Client: The target is a phosphoesterase, possibly just one domain of it: MLLGILSDTHNELARTRVAVEVLRQAGVEALIHCGDLASTPILEICACLPLWFVFGNHDADSASELKIAAAELHVTCLGWGDVILLGGRKLGVVHGHLTLDIKRISRGTPEVLFCGHSHLAGELTIDGLRRINPGALHRAAKFTVAVFETTNSHVQWLEIPRS

The starting nanobody, numbered sequentially, is: QVQLQESGGGLVQPGGSLTLSCAASGYKDSVILMGWFRQAPGKENEGVAAIWVTDGFATYADSVKGRFTISRDNAKDTVYLRMNSLKPEDTAIYYCASLGFNRESLRVSFYWGQGTQVTVSS

Here is the predicted structure of the unmutated complex.
Amino acid sequence: MLLGILSDTHNELARTRVAVEVLRQAGVEALIHCGDLASTPILEICACLPLWFVFGNHDADSASELKIAAAELHVTCLGWGDVILLGGRKLGVVHGHLTLDIKRISRGTPEVLFCGHSHLAGELTIDGLRRINPGALHRAAKFTVAVFETTNSHVQWLEIPRS
Amino acid sequence: QVQLQESGGGLVQPGGSLTLSCAASGYKDSVILMGWFRQAPGKENEGVAAIWVTDGFATYADSVKGRFTISRDNAKDTVYLRMNSLKPEDTAIYYCASLGFNRESLRVSFYWGQGTQVTVSS
């Protein structure tokens, strides 16, 4: 199963629409948004595919609106983080701005943790847990999203044009 | 290789109308969006309108909202820009543009055409 991972969109509507279409054209079947959306129009754009999302540090004031919009769009709000089973993989999703949330999700023993917050695309292993950050669509040197293949756990980053 | 061919430009009086068209060919895998930008003498390029291929969502520059309409022929790789209520400040070279995705290389690329002149003058 091919997953599209994006984060830190910060209400960049046009860029997010390009990013989601790039992910669709790459053959992505579902989306994970790692937080800092930071508005309901971002959910509307992402809802063209099955979507799981978490709140980031800039979503707190809009959390109630995002939950309502998620219910209307039939997408899954994971709150401040959760562990999900998707494509036969146990996946953690958290924005990463609070250590307590990371610790809570890690107790669920996910195989991989998707996170955002730093706006820095990449992966690293901390305490035996592989963490993948898709990068950001806002305030970054390069704008990126990630494609994660659940069958082999391979990840690739795709650059999204600034314009 | 992707090629974009504009047509429909010309001389028109203020308040008049023109429809630009852009025929696209040579796409490998997919097109994300198509659109128009323009360059007036001595000015930088300005995005005018864009349309997303998958769902037909369209965006417009504030300067043309309500006067210009972008559309796409689903049966052909052709995008149109219907321009109504033309003003002298709409005088420019209009370029068709496309954002494409190559699935083999996982690269996003811009393509643009040669341009077509629109002149709004009495």

Consultant: All structures and effects of substitutions discussed here come from computation, not measurement.

Client: In the first round, is the nanobody's V31→F with F101→S neutral for binding?

Consultant: No, it is predicted to be highly detrimental, leaving no reliable pose. V31 in CDR1 only grazes the target's Q25, but F101 in CDR3 rests against its V22, Q25, A26 and L158. Small, polar serine probably cannot cover that largely hydrophobic patch, though the added bulk at 31 may also hurt.

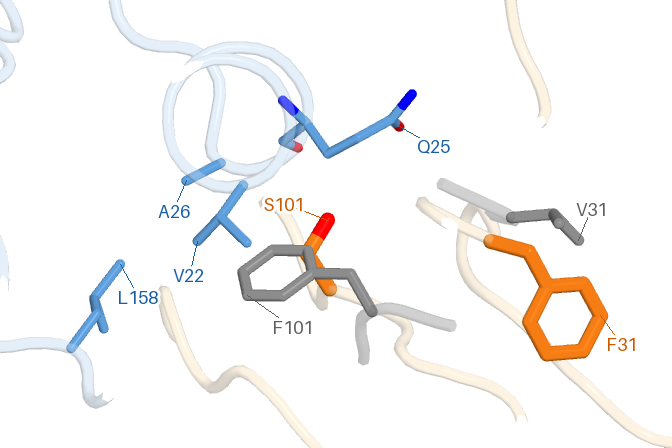
F101→S and V31→F near target V22, Q25, A26 and L158, with old side chains gray, new ones orange and target residues blue. These views use one predicted model apiece and draw its polar contacts as dashes; the text follows the consensus of the predictions, so the two can differ.

Client: From the starting design again, what do you expect of L33→Y with F101→G?

Consultant: Binding is likely much impaired, and the model cannot place the binder. Glycine removes the ring at 101 entirely, while tyrosine enlarges a CDR1 residue that brushes the target's V18. Either could be responsible.

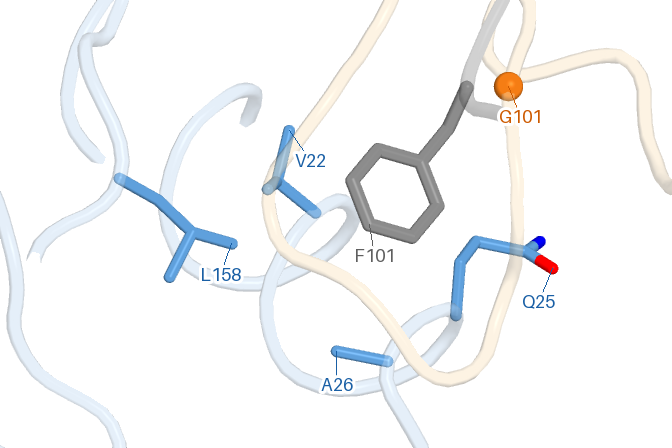
F101→G overlaid on the earlier pose, with target V22, Q25, A26 and L158.

Client: What is your verdict on W52→L with L106→F?

Consultant: Favourable; predicted binding rises, and this becomes the working design. In CDR3, F106 keeps leucine's contacts with target Q156 and L158 and adds A26 and V147, so the larger ring plausibly fills the surface better. In CDR2, position 52 gives up its packing against target R17 and V18. The binder's I32 and R103 gain contacts with Q25, while its F101 loses V22 and its V108 loses P161.

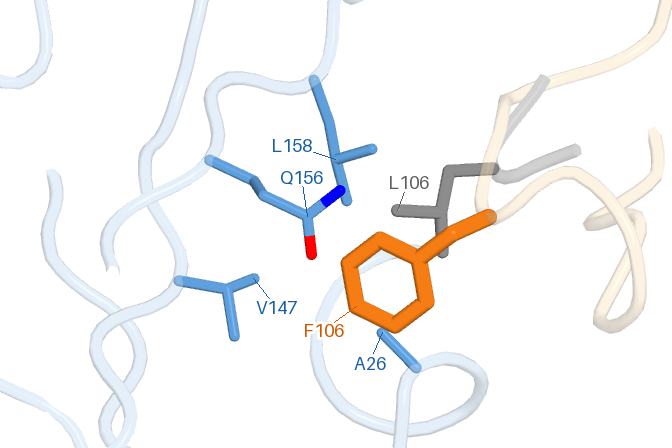
L106→F beside target A26, V147, Q156 and L158.

Client: Does F57→V with F101→Y damage binding?

Consultant: It does; modelled binding suffers. V57 in CDR2 still meets target R17, and Y101 keeps Q25, A26 and L158, although the binder's F106 slips off A26. A smaller surface at 57 or a poorly accommodated hydroxyl at 101 might explain it.

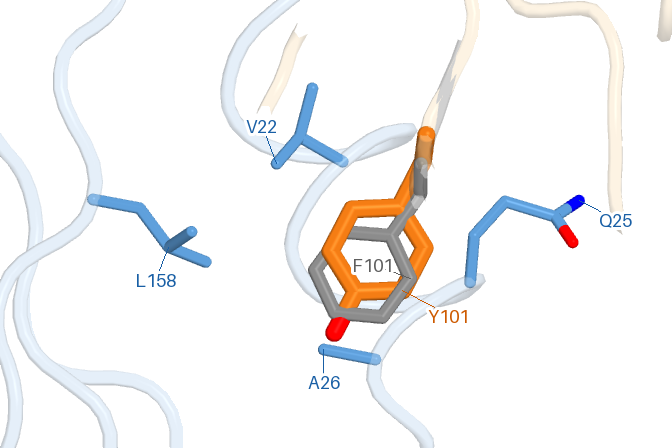
F101→Y with target V22, Q25, A26 and L158.

Client: Is L99→M with F101→H a neutral change?

Consultant: No, the predicted loss is large, with no dependable pose. L99 in CDR3 lies against target P161. Methionine is more flexible and histidine more polar than the residues they replace, which may loosen both contacts.

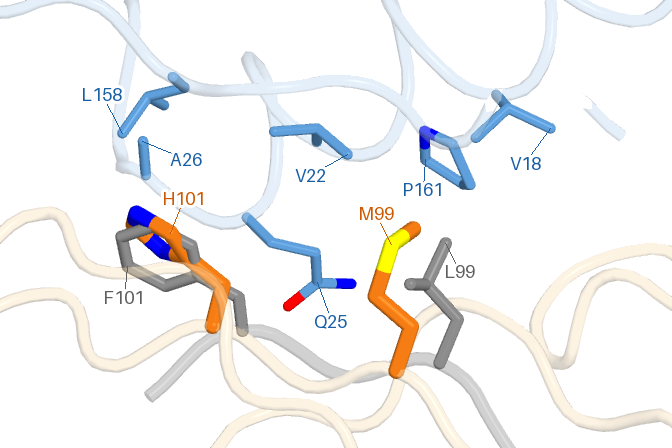
L99→M and F101→H among target V18, V22, Q25, A26, L158 and P161.

Client: How should F101→W with R103→G compare with the working design?

Consultant: Likely far weaker; no convincing complex forms. Tryptophan may be too large for the patch, and glycine removes the arginine that hydrogen-bonds to the backbone of target Q25.

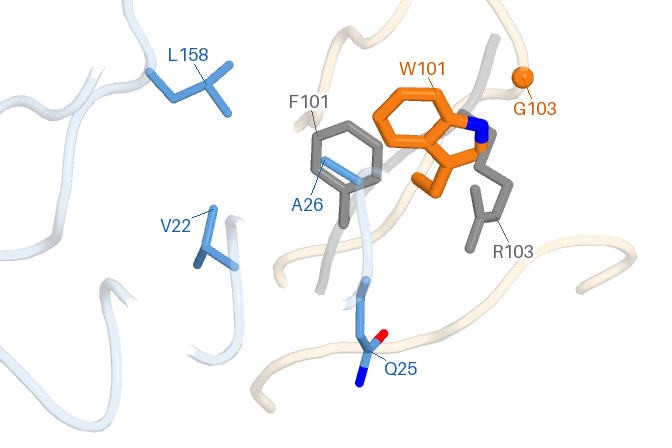
F101→W and R103→G near target V22, Q25, A26 and L158.

Client: How do you judge T54→V, E104→R, R107→T and F110→W together?

Consultant: Favourably; expected binding goes up, and they join the working design. W110 in CDR3 reaches target P161, where phenylalanine has no lasting contact, and aromatic rings stack well on proline. V54 in CDR2 stays against target E21, position 104 stays clear, and 107 still skims L158. The tryptophan is a plausible contributor, but its effect is not isolated.

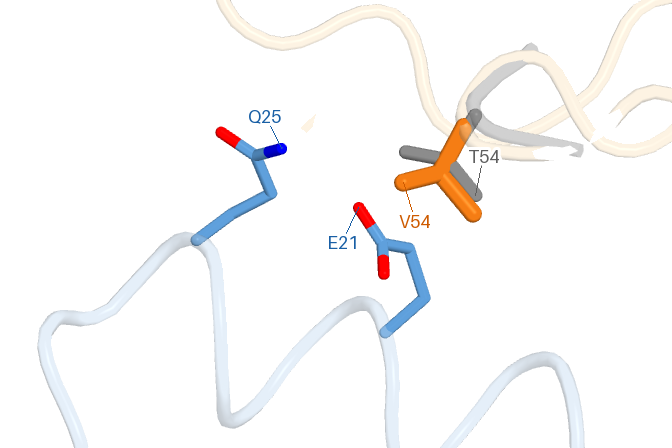
T54→V beside target E21 and Q25.

Client: Do F57→Y, L99→I, F101→L and F106→S harm binding?

Consultant: They do, severely, in the prediction. Y57 and I99 retain target R17 and P161, respectively. However, L101 no longer reaches L158, and S106 trades broad packing for a hydrogen bond to Q156. Uncovering that hydrophobic strand surface probably costs more than the bond returns.

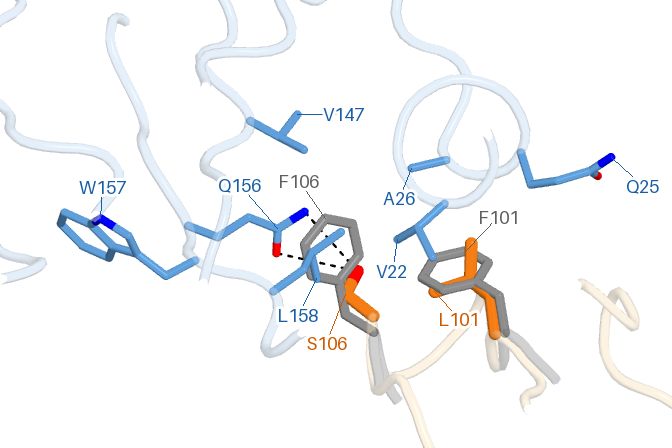
F101→L and F106→S with target Q25, A26, V147, Q156 and L158.

Client: Is I32→N with V54→N neutral?

Consultant: No, it is computed to be very detrimental. I32 in CDR1 spans E21, V22 and Q25 on a target helix, whereas asparagine keeps only E21. N54 hydrogen-bonds to E21, but that apparently fails to compensate for the lost nonpolar contact.

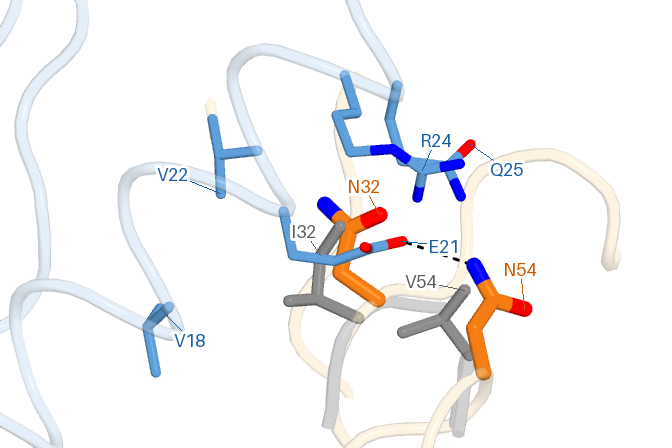
I32→N and V54→N facing target E21, V22 and Q25.

Client: What is the expected outcome of I32→R with F57→D?

Consultant: Much poorer binding, without a trustworthy pose. The charges look complementary to target E21 and R17, respectively, but both replace hydrophobic packing, and shedding water from charged groups may be too costly here.

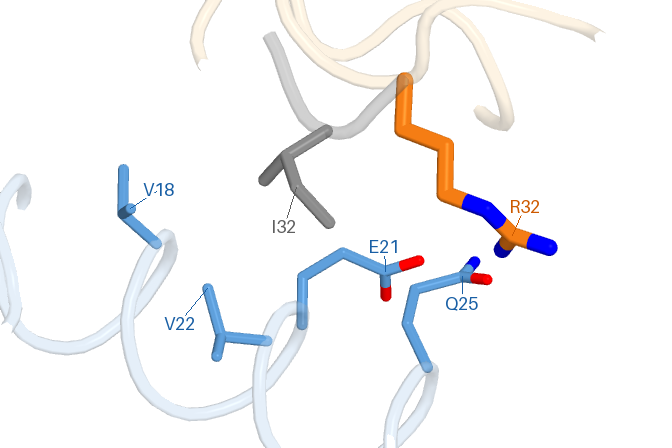
I32→R overlaid on the earlier pose, with target V18, E21, V22 and Q25.

Client: What is the verdict on S30→G with L52→W?

Consultant: Neutral; predicted binding is about flat, so the working design stands. Glycine loses serine's hydrogen bond to target Q25, while the restored tryptophan regains R17 and V18. The binder's V31 backbone now bonds to Q25, and its I32 and L99 reach V18. These changes may cancel, or each may matter little.

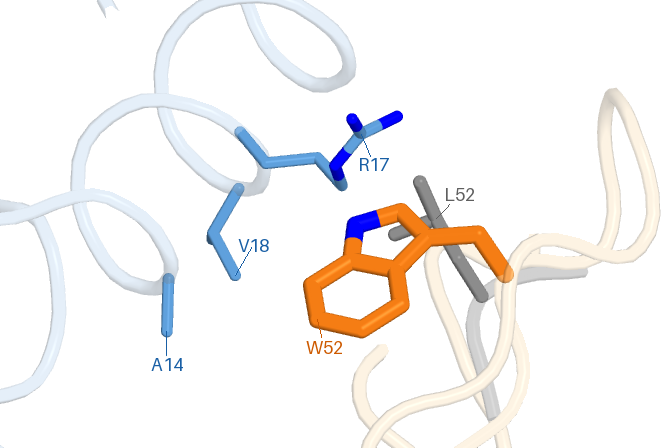
L52→W beside target A14, R17 and V18.

Client: Do I32→F, V54→T, F57→Y and F106→D damage binding?

Consultant: Yes, heavily by prediction, and the pose becomes uncertain. Aspartate puts a charge where the ring covers target V147 and L158, and F32 may crowd the helix. Any share belonging to the hydroxyls added at 54 and 57 is unclear.

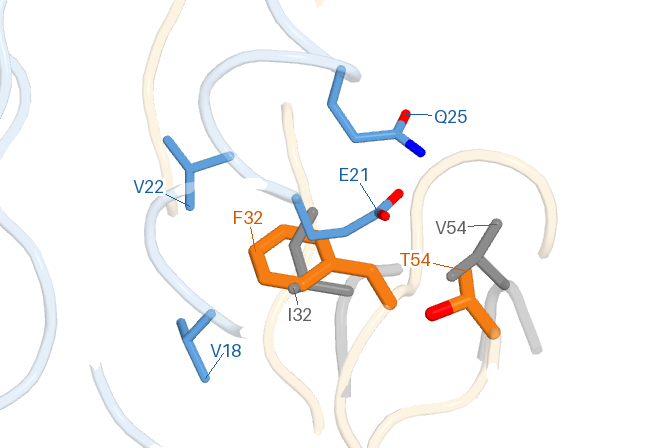
I32→F and V54→T near target V18, E21, V22 and Q25.

Client: Are F57→M, L99→R, F106→G and T107→R neutral as a set?

Consultant: No, expected binding drops sharply, with no settled placement. The rings against target R17 and L158 disappear, and a charge replaces the leucine at P161. Arginine at 107 is a less likely cause, since earlier designs carry it.

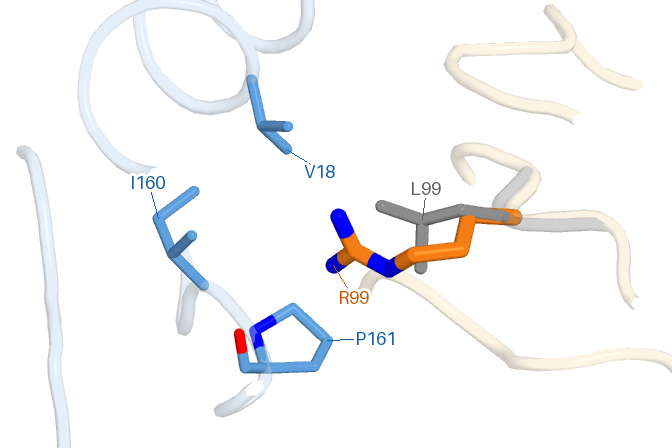
L99→R overlaid on the earlier pose, with target V18, I160 and P161.

Client: Where does I32→L with F57→L stand against the working design?

Consultant: Binding is likely impaired. L32 keeps target E21 and V22 but loses Q25, and L57 still meets R17. Both remain hydrophobic, so shape seems to matter: isoleucine branches closer to the backbone, and a flat ring can lie along arginine.

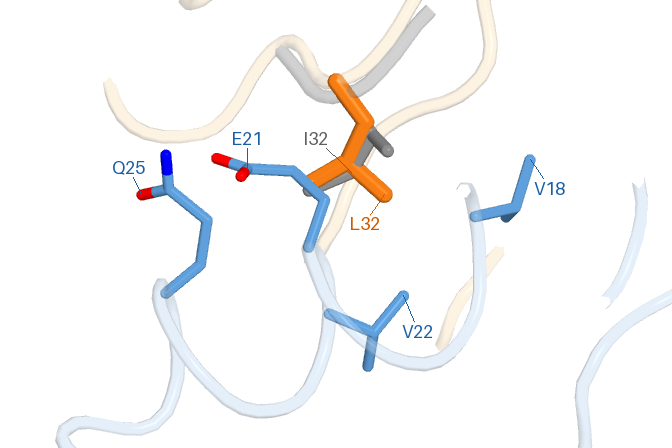
I32→L facing target V18, E21, V22 and Q25.

Client: How would you rate L33→T with V108→R?

Consultant: Very unfavourable; predicted binding falls and no credible pose remains. V108 in CDR3 sits against target V22 and P161, a nonpolar spot probably ill suited to a long, charged side chain. Threonine at 33, near target V18, could also disturb the binder's own packing.

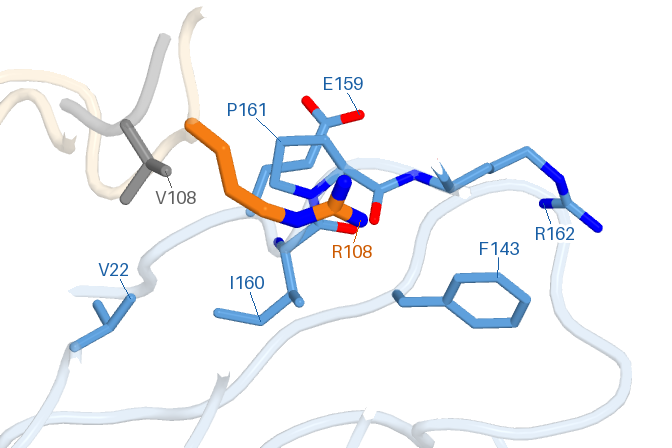
V108→R overlaid on the earlier pose, with target V22, I160 and P161.

Client: Does F101→L with F106→S hurt on its own?

Consultant: It does; modelled binding suffers. Both positions again lose target L158, with serine hydrogen-bonding to Q156. The decline is smaller than when F57→Y and L99→I accompany them, suggesting that pair adds a cost of its own.

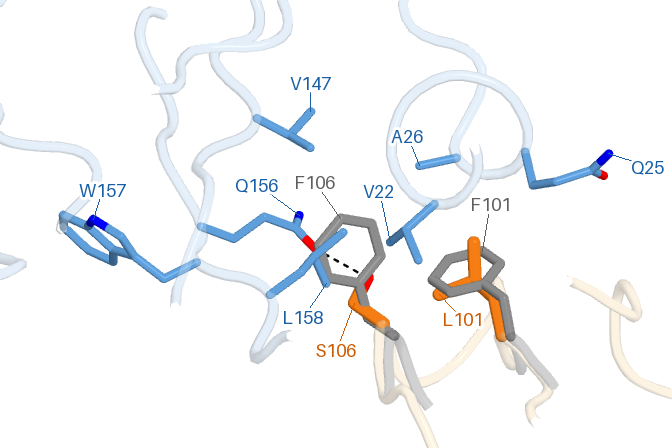
F101→L and F106→S near target Q25, A26, V147, Q156 and L158.

Client: Is D29→P with G100→V neutral?

Consultant: No, it is predicted to be beneficial, and the working design takes both. P29 in CDR1 just brushes target Q25, and V100 in CDR3 makes no persistent contact, so contacts don't explain the gain. Both restrict backbone motion and might steady the loops.

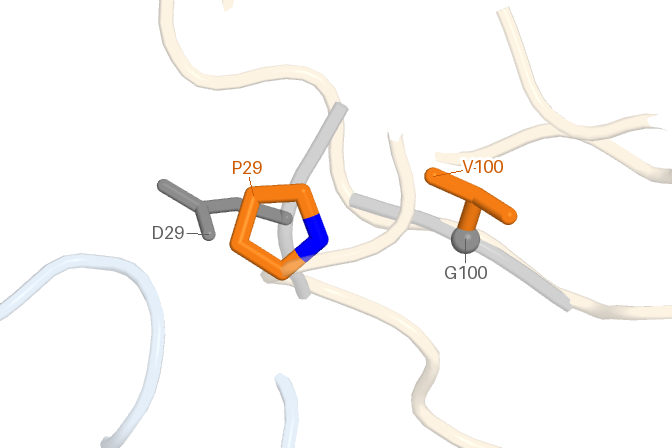
D29→P and G100→V, with no target residue close enough to draw.

Client: What do you expect from L52→P with F101→Q?

Consultant: Binding is likely far worse, and the binder finds no clear position. Glutamine replaces the ring against target Q25, A26 and L158 with a polar amide. Proline may distort CDR2, where leucine only lightly meets target R17, V18 and E21.

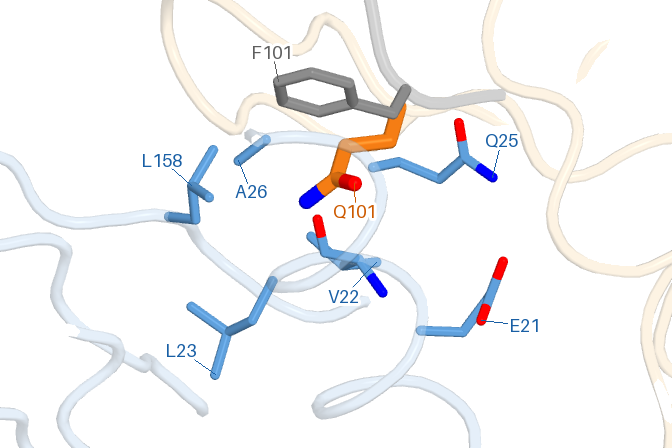
F101→Q overlaid on the earlier pose, with target V22, Q25, A26 and L158.

Client: Which design comes out best overall?

Consultant: The one carrying D29→P, W52→L, T54→V, G100→V, E104→R, L106→F, R107→T and F110→W. It is predicted to bind far better than the start, with a confidently modelled interface: QVQLQESGGGLVQPGGSLTLSCAASGYKPSVILMGWFRQAPGKENEGVAAILVVDGFATYADSVKGRFTISRDNAKDTVYLRMNSLKPEDTAIYYCASLVFNRRSFTVSWYWGQGTQVTVSS

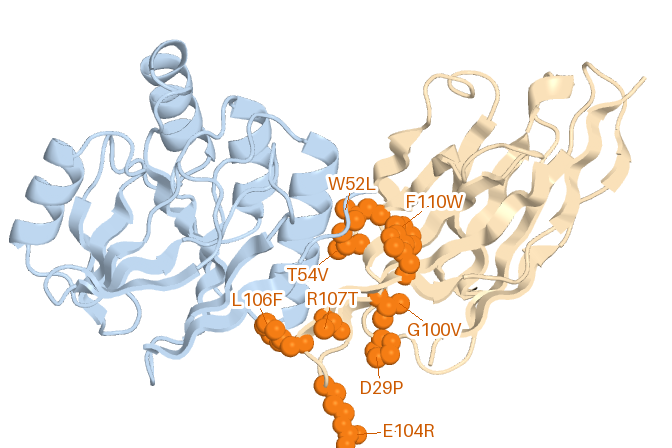
The final complex, with the target pale blue, the binder pale orange and side chains that differ from the start as orange spheres.

Client: So what does this target want from a binder?

Consultant: The predictions favor well-fitted hydrophobic cover over its helix and neighbouring strands. That means phenylalanine at binder position 101 against target Q25, A26 and L158, and at 106 against V147, Q156 and L158. Around target P161 they favor the binder's L99, V108 and W110. Along the helix, they favor isoleucine at 32 against E21, V22 and Q25, valine at 54 against E21, and phenylalanine at 57 against R17, with the binder's R103 hydrogen-bonding to the Q25 backbone. Position 52 appears to accept leucine or tryptophan.

Avoid shrinking those rings, adding charge at the nonpolar contacts, or trading packing for an isolated hydrogen bond. Every variant replacing F101, F57 or I32 fares worse in the predictions, though substitutions always come in groups, so each position's importance remains an inference.